Shaping a two-helix minibinder against a thioesterase

We start with a 67-residue minibinder whose two helices lie across a thioesterase superfamily protein from Gammaproteobacteria. Nothing here has been measured: every structure and every effect on binding comes from prediction.

The target sequence is MAMTENTTDDEFVCAMSVRDYECDMQGVVNNSVYQNYLEHARHEYLKTRGLDFATLTREGIIVVVVRAEIDYLQPLKSGDSIFVTAKPVLEKRIRLVFNQSIRHSATGREHVRARIVTTAVSERGRPYFPESLNVLL

The starting binder is QNEEEEEYLRRFMRWLERERRRFQARLERLEENASEGGSSSEEEIEIIREYLRQLDRVIENMREYLQ

Structure prediction before any mutation:
């Protein structure tokens, strides 16, 4: 089953599969790969709201991850089918925080829980929240 | 005062450098895939290059301020 927004009315879900080349020689998914799954889901979420990374970049809107809180609850292995969720919340007027989960699609078991803090950054390094991102909330 | 602001900015700059390394690694994979005849999009590669250029400008501006 492909990625759908229809698994729950309020939750964005992105379907993915774990590939062999994403695992180390011991069959364990590398930590950097989990962050890639989380990021991909965030980018797909943007598209559902009429944004995308390319458009933001062309407009000079630089969004960065400034903190990633990731709990690795159970390892994923090659061939696992997963759902990655993404739910944004605005904190302190400038932090776009994504609460995310990675769940095994067949069992529903949570393998990863994450809180990803992002912000837009001016050319002088000053965090701000661009108006164009309001559609994500 | 100045010490607290400098500590904040140095910490924030380290976070930006981590983000830069992530995107640089992704760019390198996409470029390798394209050179091997893979399906990587030239448009995606150019967007990531532009993102990295923008991020590099921010990091350099912060370094100059802190030095």
């Amino acid at each position: 089953m492909a990625m759908t927004e229809n698994t729950t009315d309020d939750e964005f879900v992105c379907a993915m599969s774990v590939r062999d080349y994403e695992c180390d020689m011991q069959g364990v998914v590398n930590n950097s790969v989990y962050q890639n799954y989380l990021e991909h889901a965030r980018h797909e979420y943007l598209k559902t709201r009429g944004l995308d990374f390319a458009t933001l970049t062309r407009e000079g809107i630089i969004v960065v991850v400034v903190r990633a809180e990731i709990d690795y609850l159970q390892p994923l292995k090659s061939g696992d089918s997963i759902f990655v969720t993404a739910k944004p919340v605005l904190e302190k007027r400038i932090r776009l925080v994504f609460n995310q989960s990675i769940r095994h699609s067949a069992t529903g078991r949570e393998h990863v829980r994450a809180r990803i803090v992002t912000t837009a950054v001016s050319e002088r390094g000053r965090p701000y929240f661009p108006e164009s991102l309001n559609v994500l909330l | 005062q100045n010490e607290e602001e400098e500590e904040y900015l140095r910490r924030f700059m380290r976070w930006l450098e981590r983000e830069r390394r992530r995107f640089q690694a992704r760019l390198e994979r996409l470029e390798e895939n394209a050179s091997e005849g893979g399906s990587s999009s030239e448009e995606e590669i150019e967007i990531i290059r532009e993102y990295l250029r923008q991020l590099d400008r921010v990091i350099e501006n912060m370094r100059e301020y802190l030095q």

On the binder's first helix, F12, W15, L16 and E19 lie along the target strand carrying V64 and V66. F23 meets target F53, while R22 and R26 form salt bridges with target E39. On the second helix, I47, E50, Y51 and Q54 cover target F53, T57 and I62, and V58, N61 and M62 follow the target loop around E123 and G125.

Each trial alters the best design so far, which we call the template. The positions changed are always the binder's.

We begin with R26→K. The predicted affinity of this variant, set against the template, comes out ahead. The first-helix arginine paired with target E39, whereas the lysine keeps the positive charge but finds no lasting partner. That bridge appears dispensable, though the contacts do not explain the gain. K26 is carried forward.

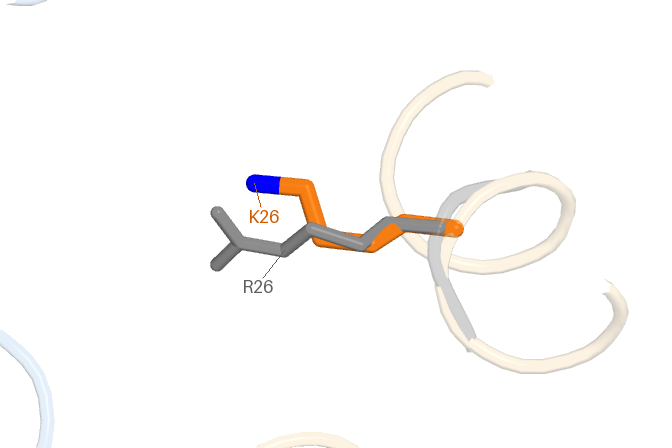
R26→K, with the old binder overlaid on the new pose and no target residue near enough to draw; throughout the close-ups, old side chains are gray, new ones orange and target residues blue. Throughout, dashed lines are the polar contacts of just the one model drawn; the text goes by what most predictions agree on, which may be fewer bonds.

If E50→D/Y51→F/Q54→F is tested, it is expected to come out far behind the template. On the second helix, E50 lay against target T57, Y51 against F53, and Q54 hydrogen-bonded to the T57 backbone. The variant cannot be placed reliably on the target. Both phenylalanines remove hydrogen-bonding groups, but we cannot separate the three changes.

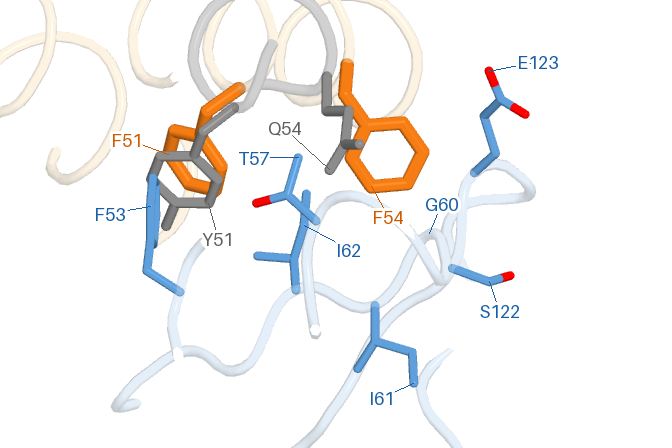
Q54→F and Y51→F near target F53, T57, I62 and E123.

With F12→Y/Y51→L/R57→E, modelled binding greatly underperforms the template. F12 covered the target's V64, V66 and V121, Y51 met F53, and binder R57 paired with target E123. No dependable pose remains. Putting an acid opposite E123 may contribute, as may the loss of the ring at 51.

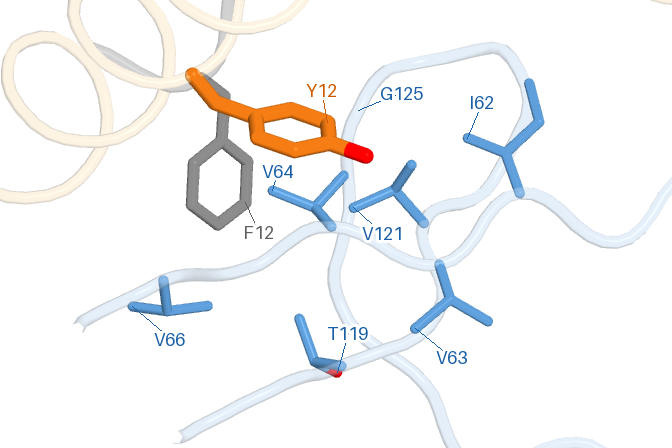
F12→Y, overlaid on the earlier pose, beside target V64, V66, T119 and V121.

Now take Q54→F alone. In the prediction it looks like a much worse binder than the template. The glutamine's hydrogen bond to the backbone of target T57 is beyond a phenyl ring, and the binder's placement becomes uncertain. In this setting, the one change is enough to produce a large loss.

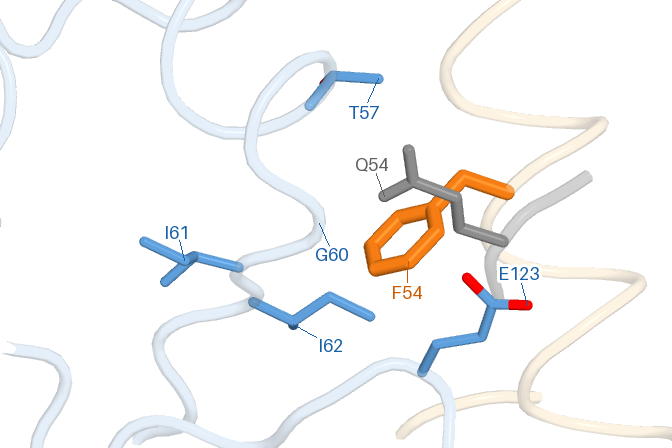
Q54→F beside target T57, G60, I62 and E123.

Next, the binder is altered by L9→D/L16→A/V58→M, and its predicted grip loosens. L9 only brushed target G125, L16 rested on V64, and V58 on E123. Now the binder shifts. D9 pairs with target R103, A16 has no steady partner, and M58 lands on F83 and the stretch from S105 to G108. Contacts with target P127 and the backbone of E123 are lost, and the new ones apparently do not compensate.

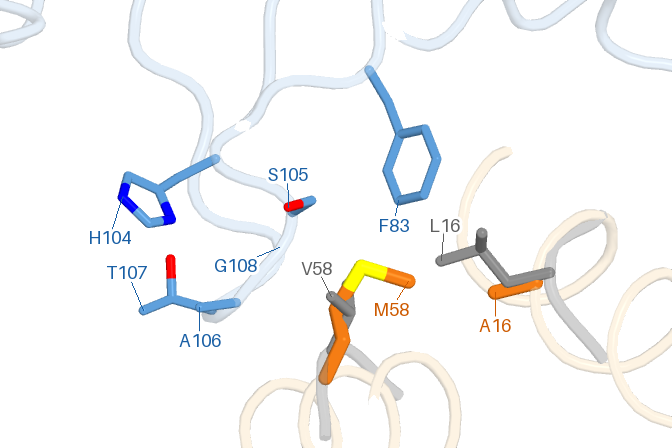
V58→M and L16→A, with the old binder overlaid on the new pose, and target F83 and H104 to G108.

Y51→I, by prediction, makes the binder far looser than the template. The tyrosine lay against target F53, and with isoleucine there is no trustworthy pose. Isoleucine is hydrophobic, but short and branched, so I infer that this site needs more than a greasy side chain: perhaps the ring's reach, perhaps its hydroxyl too.

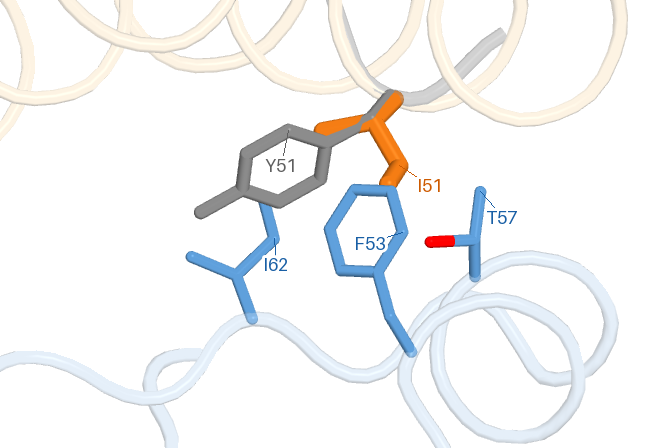
Y51→I, overlaid on the earlier pose, beside target F53, T57 and I62.

The computed affinity of F12→Y/R22→N/M62→H comes out behind the template's. Y12 touches the same target residues as F12. H62 stays against target G125 and adds a hydrogen bond to its backbone. N22, however, gives up the salt bridge to target E39. That is a plausible cost, though a new hydroxyl among the valines could also matter.

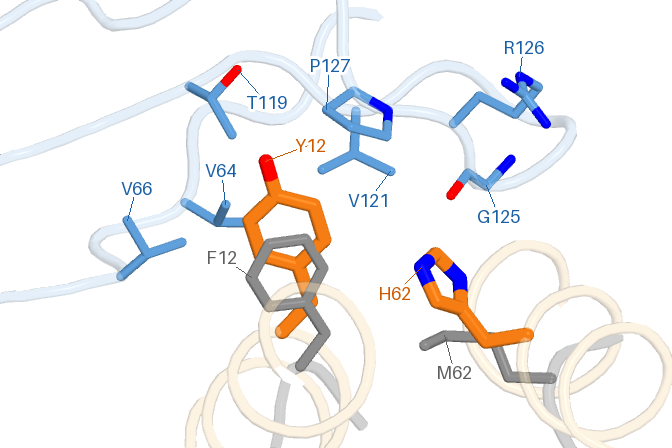
F12→Y and M62→H near target V64, V66, V121 and G125.

Were I47→Y/Y65→R tested, we would expect it to trail the template. Y47 keeps the isoleucine's contacts with target F53, A54 and T57 and reaches H43, but binder F23 and Y51 both lose F53. The larger ring may be crowding them out. Meanwhile, position 65, which skimmed target R126, now places a positive charge near target R124. Either change could be responsible.

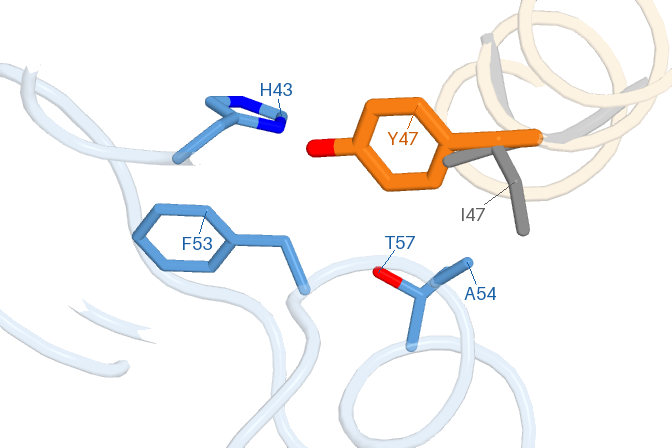
I47→Y, with the old binder overlaid on the new pose, and target H43, F53, A54 and T57.

The predicted binding of F23→L falls far short of the template's. F23 reached from the first helix to target F53, and the leucine variant has no convincing placement. Leucine preserves hydrophobicity, which suggests that the size or flat face of the ring is what counts.

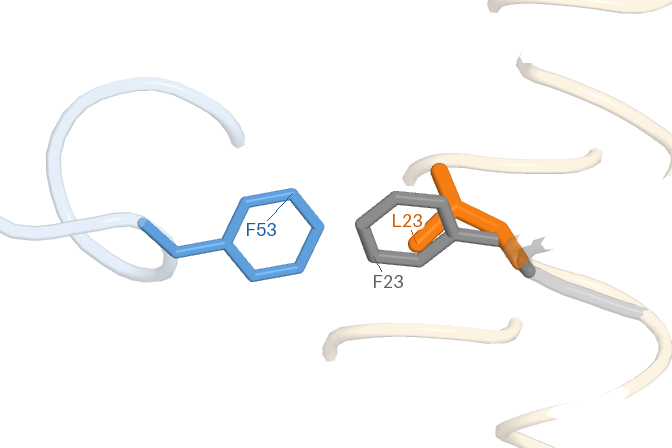
F23→L, overlaid on the earlier pose, beside target F53.

E5→F looks, in the model, like a worse binder than the template. Near the start of the first helix, E5 formed a salt bridge with target R126. Phenylalanine makes no lasting contact, so it seems to surrender a charge pair for nothing.

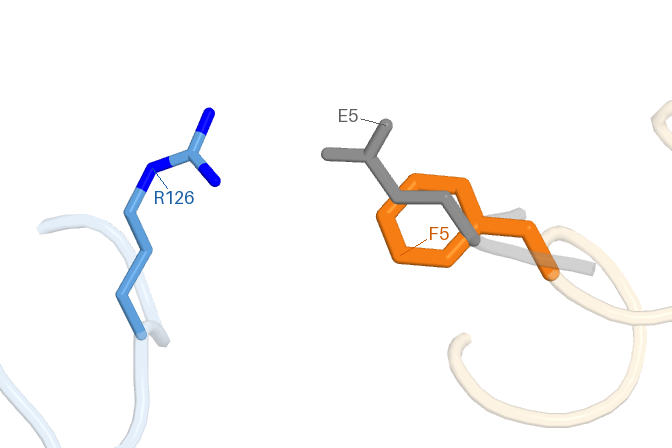
E5→F beside target R126.

With I47→V, the modelled grip stays about as it was. The shorter side chain keeps target F53 and A54 but lets go of T57, which binder Y51 picks up. A bridge from binder E43 to target R58 also goes. The position seems to tolerate trimming, and the template keeps I47.

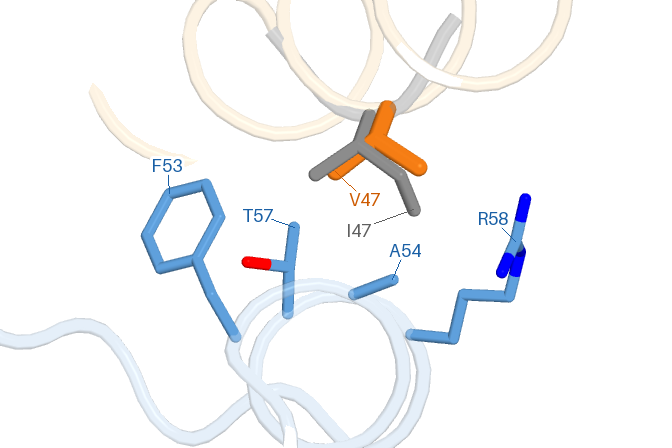
I47→V, with the old binder overlaid on the new pose, and target F53, A54, T57 and R58.

E50→Q/Q54→L is predicted to make a tighter binder than the template. Position 50 loses its charge, and its contact with target T57 lightens. L54 gives up the backbone hydrogen bond to T57 and instead nestles against target G60, I62 and E123. Binder L16 and V58 also gain contact with I62. Better nonpolar burial may outweigh the lost bond, although neither change is isolated. Both enter the template.

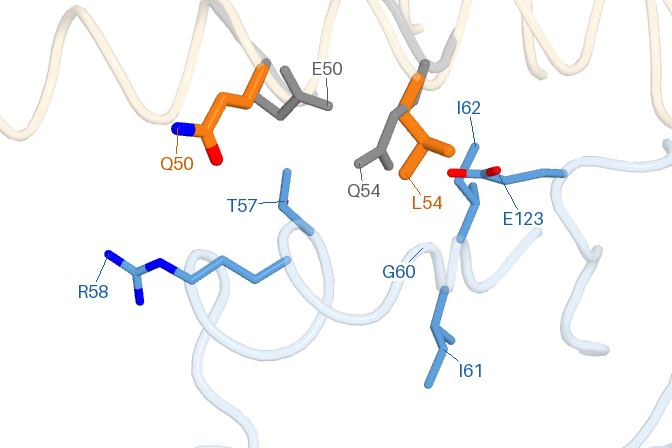
Q54→L and E50→Q near target T57, R58, G60, I62 and E123.

Set against this template, the predicted affinity of E5→R/R22→S/L54→V comes out far behind. E5 and R22 bridged to target R126 and E39, and L54 lay against I62. The variant has no reliable pose. Charge reversal, a missing salt bridge and a shorter hydrophobic side chain are all possible causes.

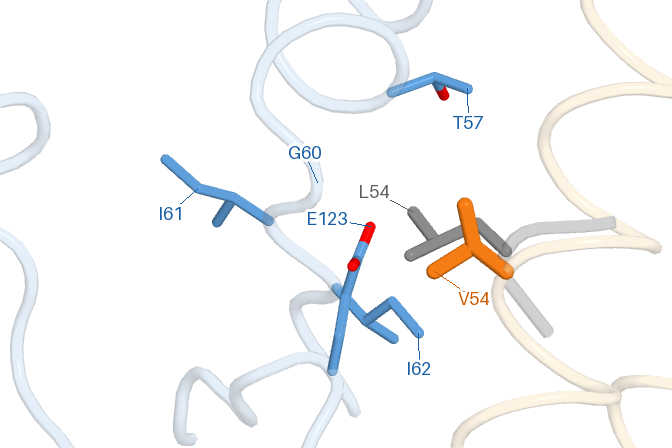
L54→V beside target T57, G60, I62 and E123.

If F12→Q is tested, it is expected to come out ahead of the template. The phenylalanine covered target V64, V66, T119, V121 and P127, while glutamine only grazes the valines. Binder Y8 gains contact with P127, but contacts from W15, L16 and L54 are lost. The contacts do not explain this improvement, though they do show that touching more of the target need not score better. Q12 is carried forward.

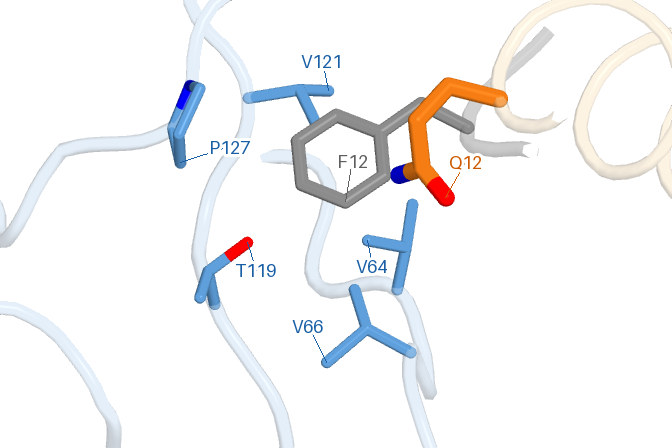
F12→Q beside target V64, V66, T119, V121 and P127.

The computed binding of L54→F parallels the template's. The ring keeps the leucine's contacts with target G60 and I62 and adds E123. Elsewhere, binder Y8 moves from target P127 to R95, and binder R11 reaches V66. Recall that phenylalanine here was very costly earlier. The template has since changed at 12 and 50, so its effect seems to depend on the surroundings. L54 stays.

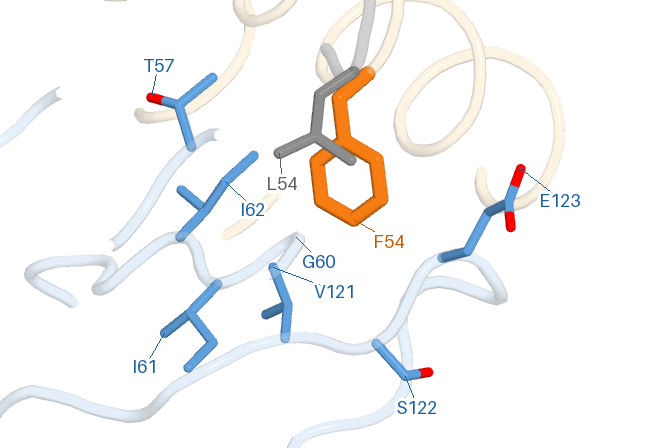
L54→F beside target T57, G60, I62 and E123.

I47→M looks like neither a better nor a worse binder in the prediction. Methionine keeps target F53 and A54 and extends to T57. At the far end, the bridge from binder E5 to target R126 gives way to one from binder E4 to target R95. As with valine, another nonaromatic, hydrophobic side chain seems to serve, and I47 remains.

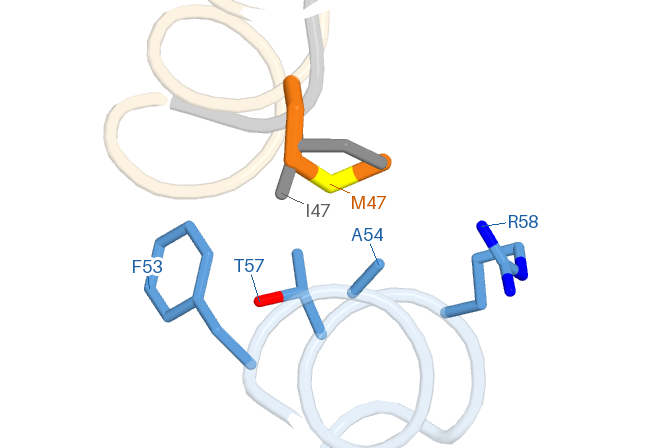
I47→M beside target F53, A54, T57 and R58.

The binder is now altered by W15→H/I48→V/V58→A, which tightens its predicted grip. W15 lay on target V64, whereas H15 rests on V66 and hydrogen-bonds to its backbone. Position 48 barely reaches target F53 before or after. V58 touched target I62 and E123, and with alanine the binder's own backbone hydrogen-bonds to that of E123, perhaps because a small side chain lets the helix approach. Binder Q12 also gains a hydrogen bond to target T119, while E5 loses its bridge. The credit belongs to the group, and all three are kept.

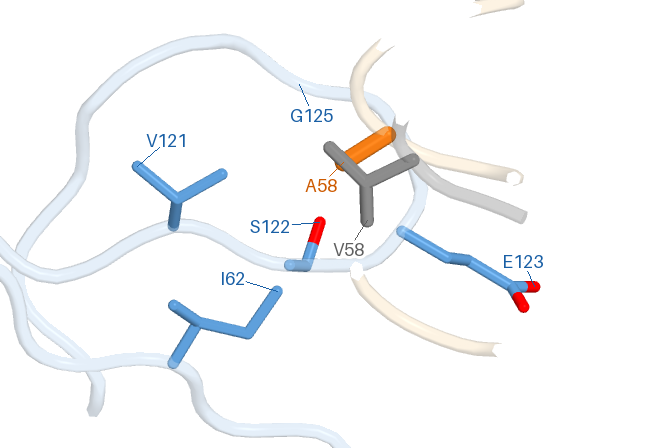
V58→A beside target I62, V121, E123 and G125.

Y8→D/Y51→E is predicted to leave the binder far looser than the template. Y8 rested on target P127, and aspartate finds no steady partner. Y51 spanned target F53, T57 and I62, but glutamate retains only I62. Binder F23 also loses F53, and the hydrogen bonds from Q12 to T119 and H15 to V66 disappear. A charge in this nonpolar patch is a likely liability, though D8 may share the blame.

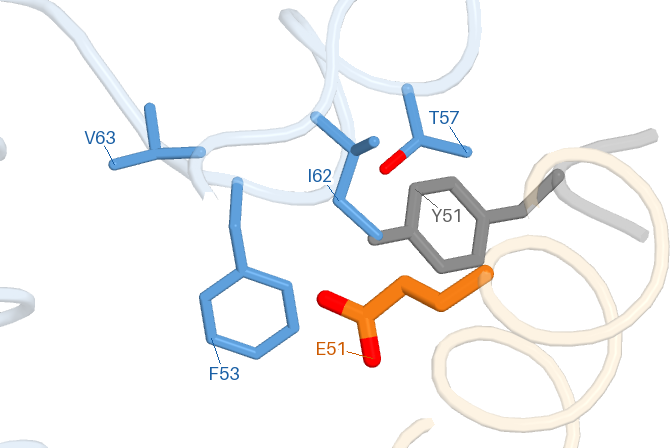
Y51→E beside target F53, T57, I62 and V63.

The best design overall therefore carries F12→Q/W15→H/R26→K/I48→V/E50→Q/Q54→L/V58→A. It is predicted to bind far better than the start, with a confidently modelled interface.

Its sequence is QNEEEEEYLRRQMRHLERERRRFQAKLERLEENASEGGSSSEEEIEIVRQYLRLLDRAIENMREYLQ

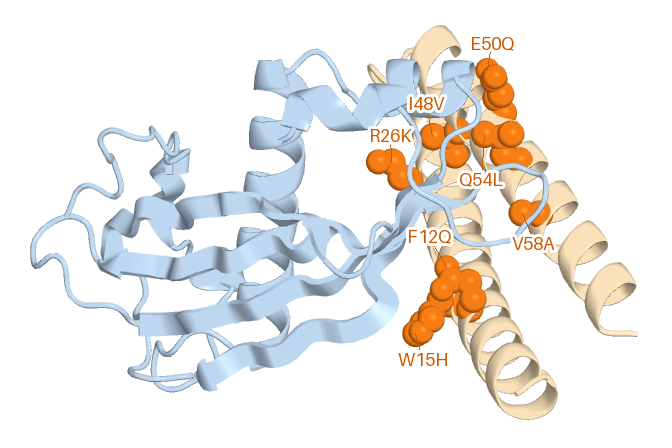
The final complex, with the target pale blue, the binder pale orange and side chains that differ from the start as orange spheres.

So what does this target want? Most clearly, the predictions favor aromatic rings around its F53: phenylalanine at binder position 23 and tyrosine at 51. Beside them, 47 accepts isoleucine, valine or methionine. Against target G60 and I62, they favor leucine at 54, introduced together with glutamine at 50, while phenylalanine there depends on context.

Along the target's strands, they favor glutamine at 12 and, as part of a group, histidine at 15, giving hydrogen bonds to T119 and the V66 backbone, with L16 and E19 resting nearby. At the E123 loop, the favored design has a small A58 and a backbone hydrogen bond from N61. It also keeps R57 opposite target E123 and R22 opposite target E39, though none of these is tested alone.

The predictions argue against swapping the rings at 23 and 51 for aliphatic side chains, and against trading the acid at 5 for phenylalanine. More tentatively, avoid a charge at 51, extra bulk at 58, an aromatic ring at 47, and charges that face their like on the target.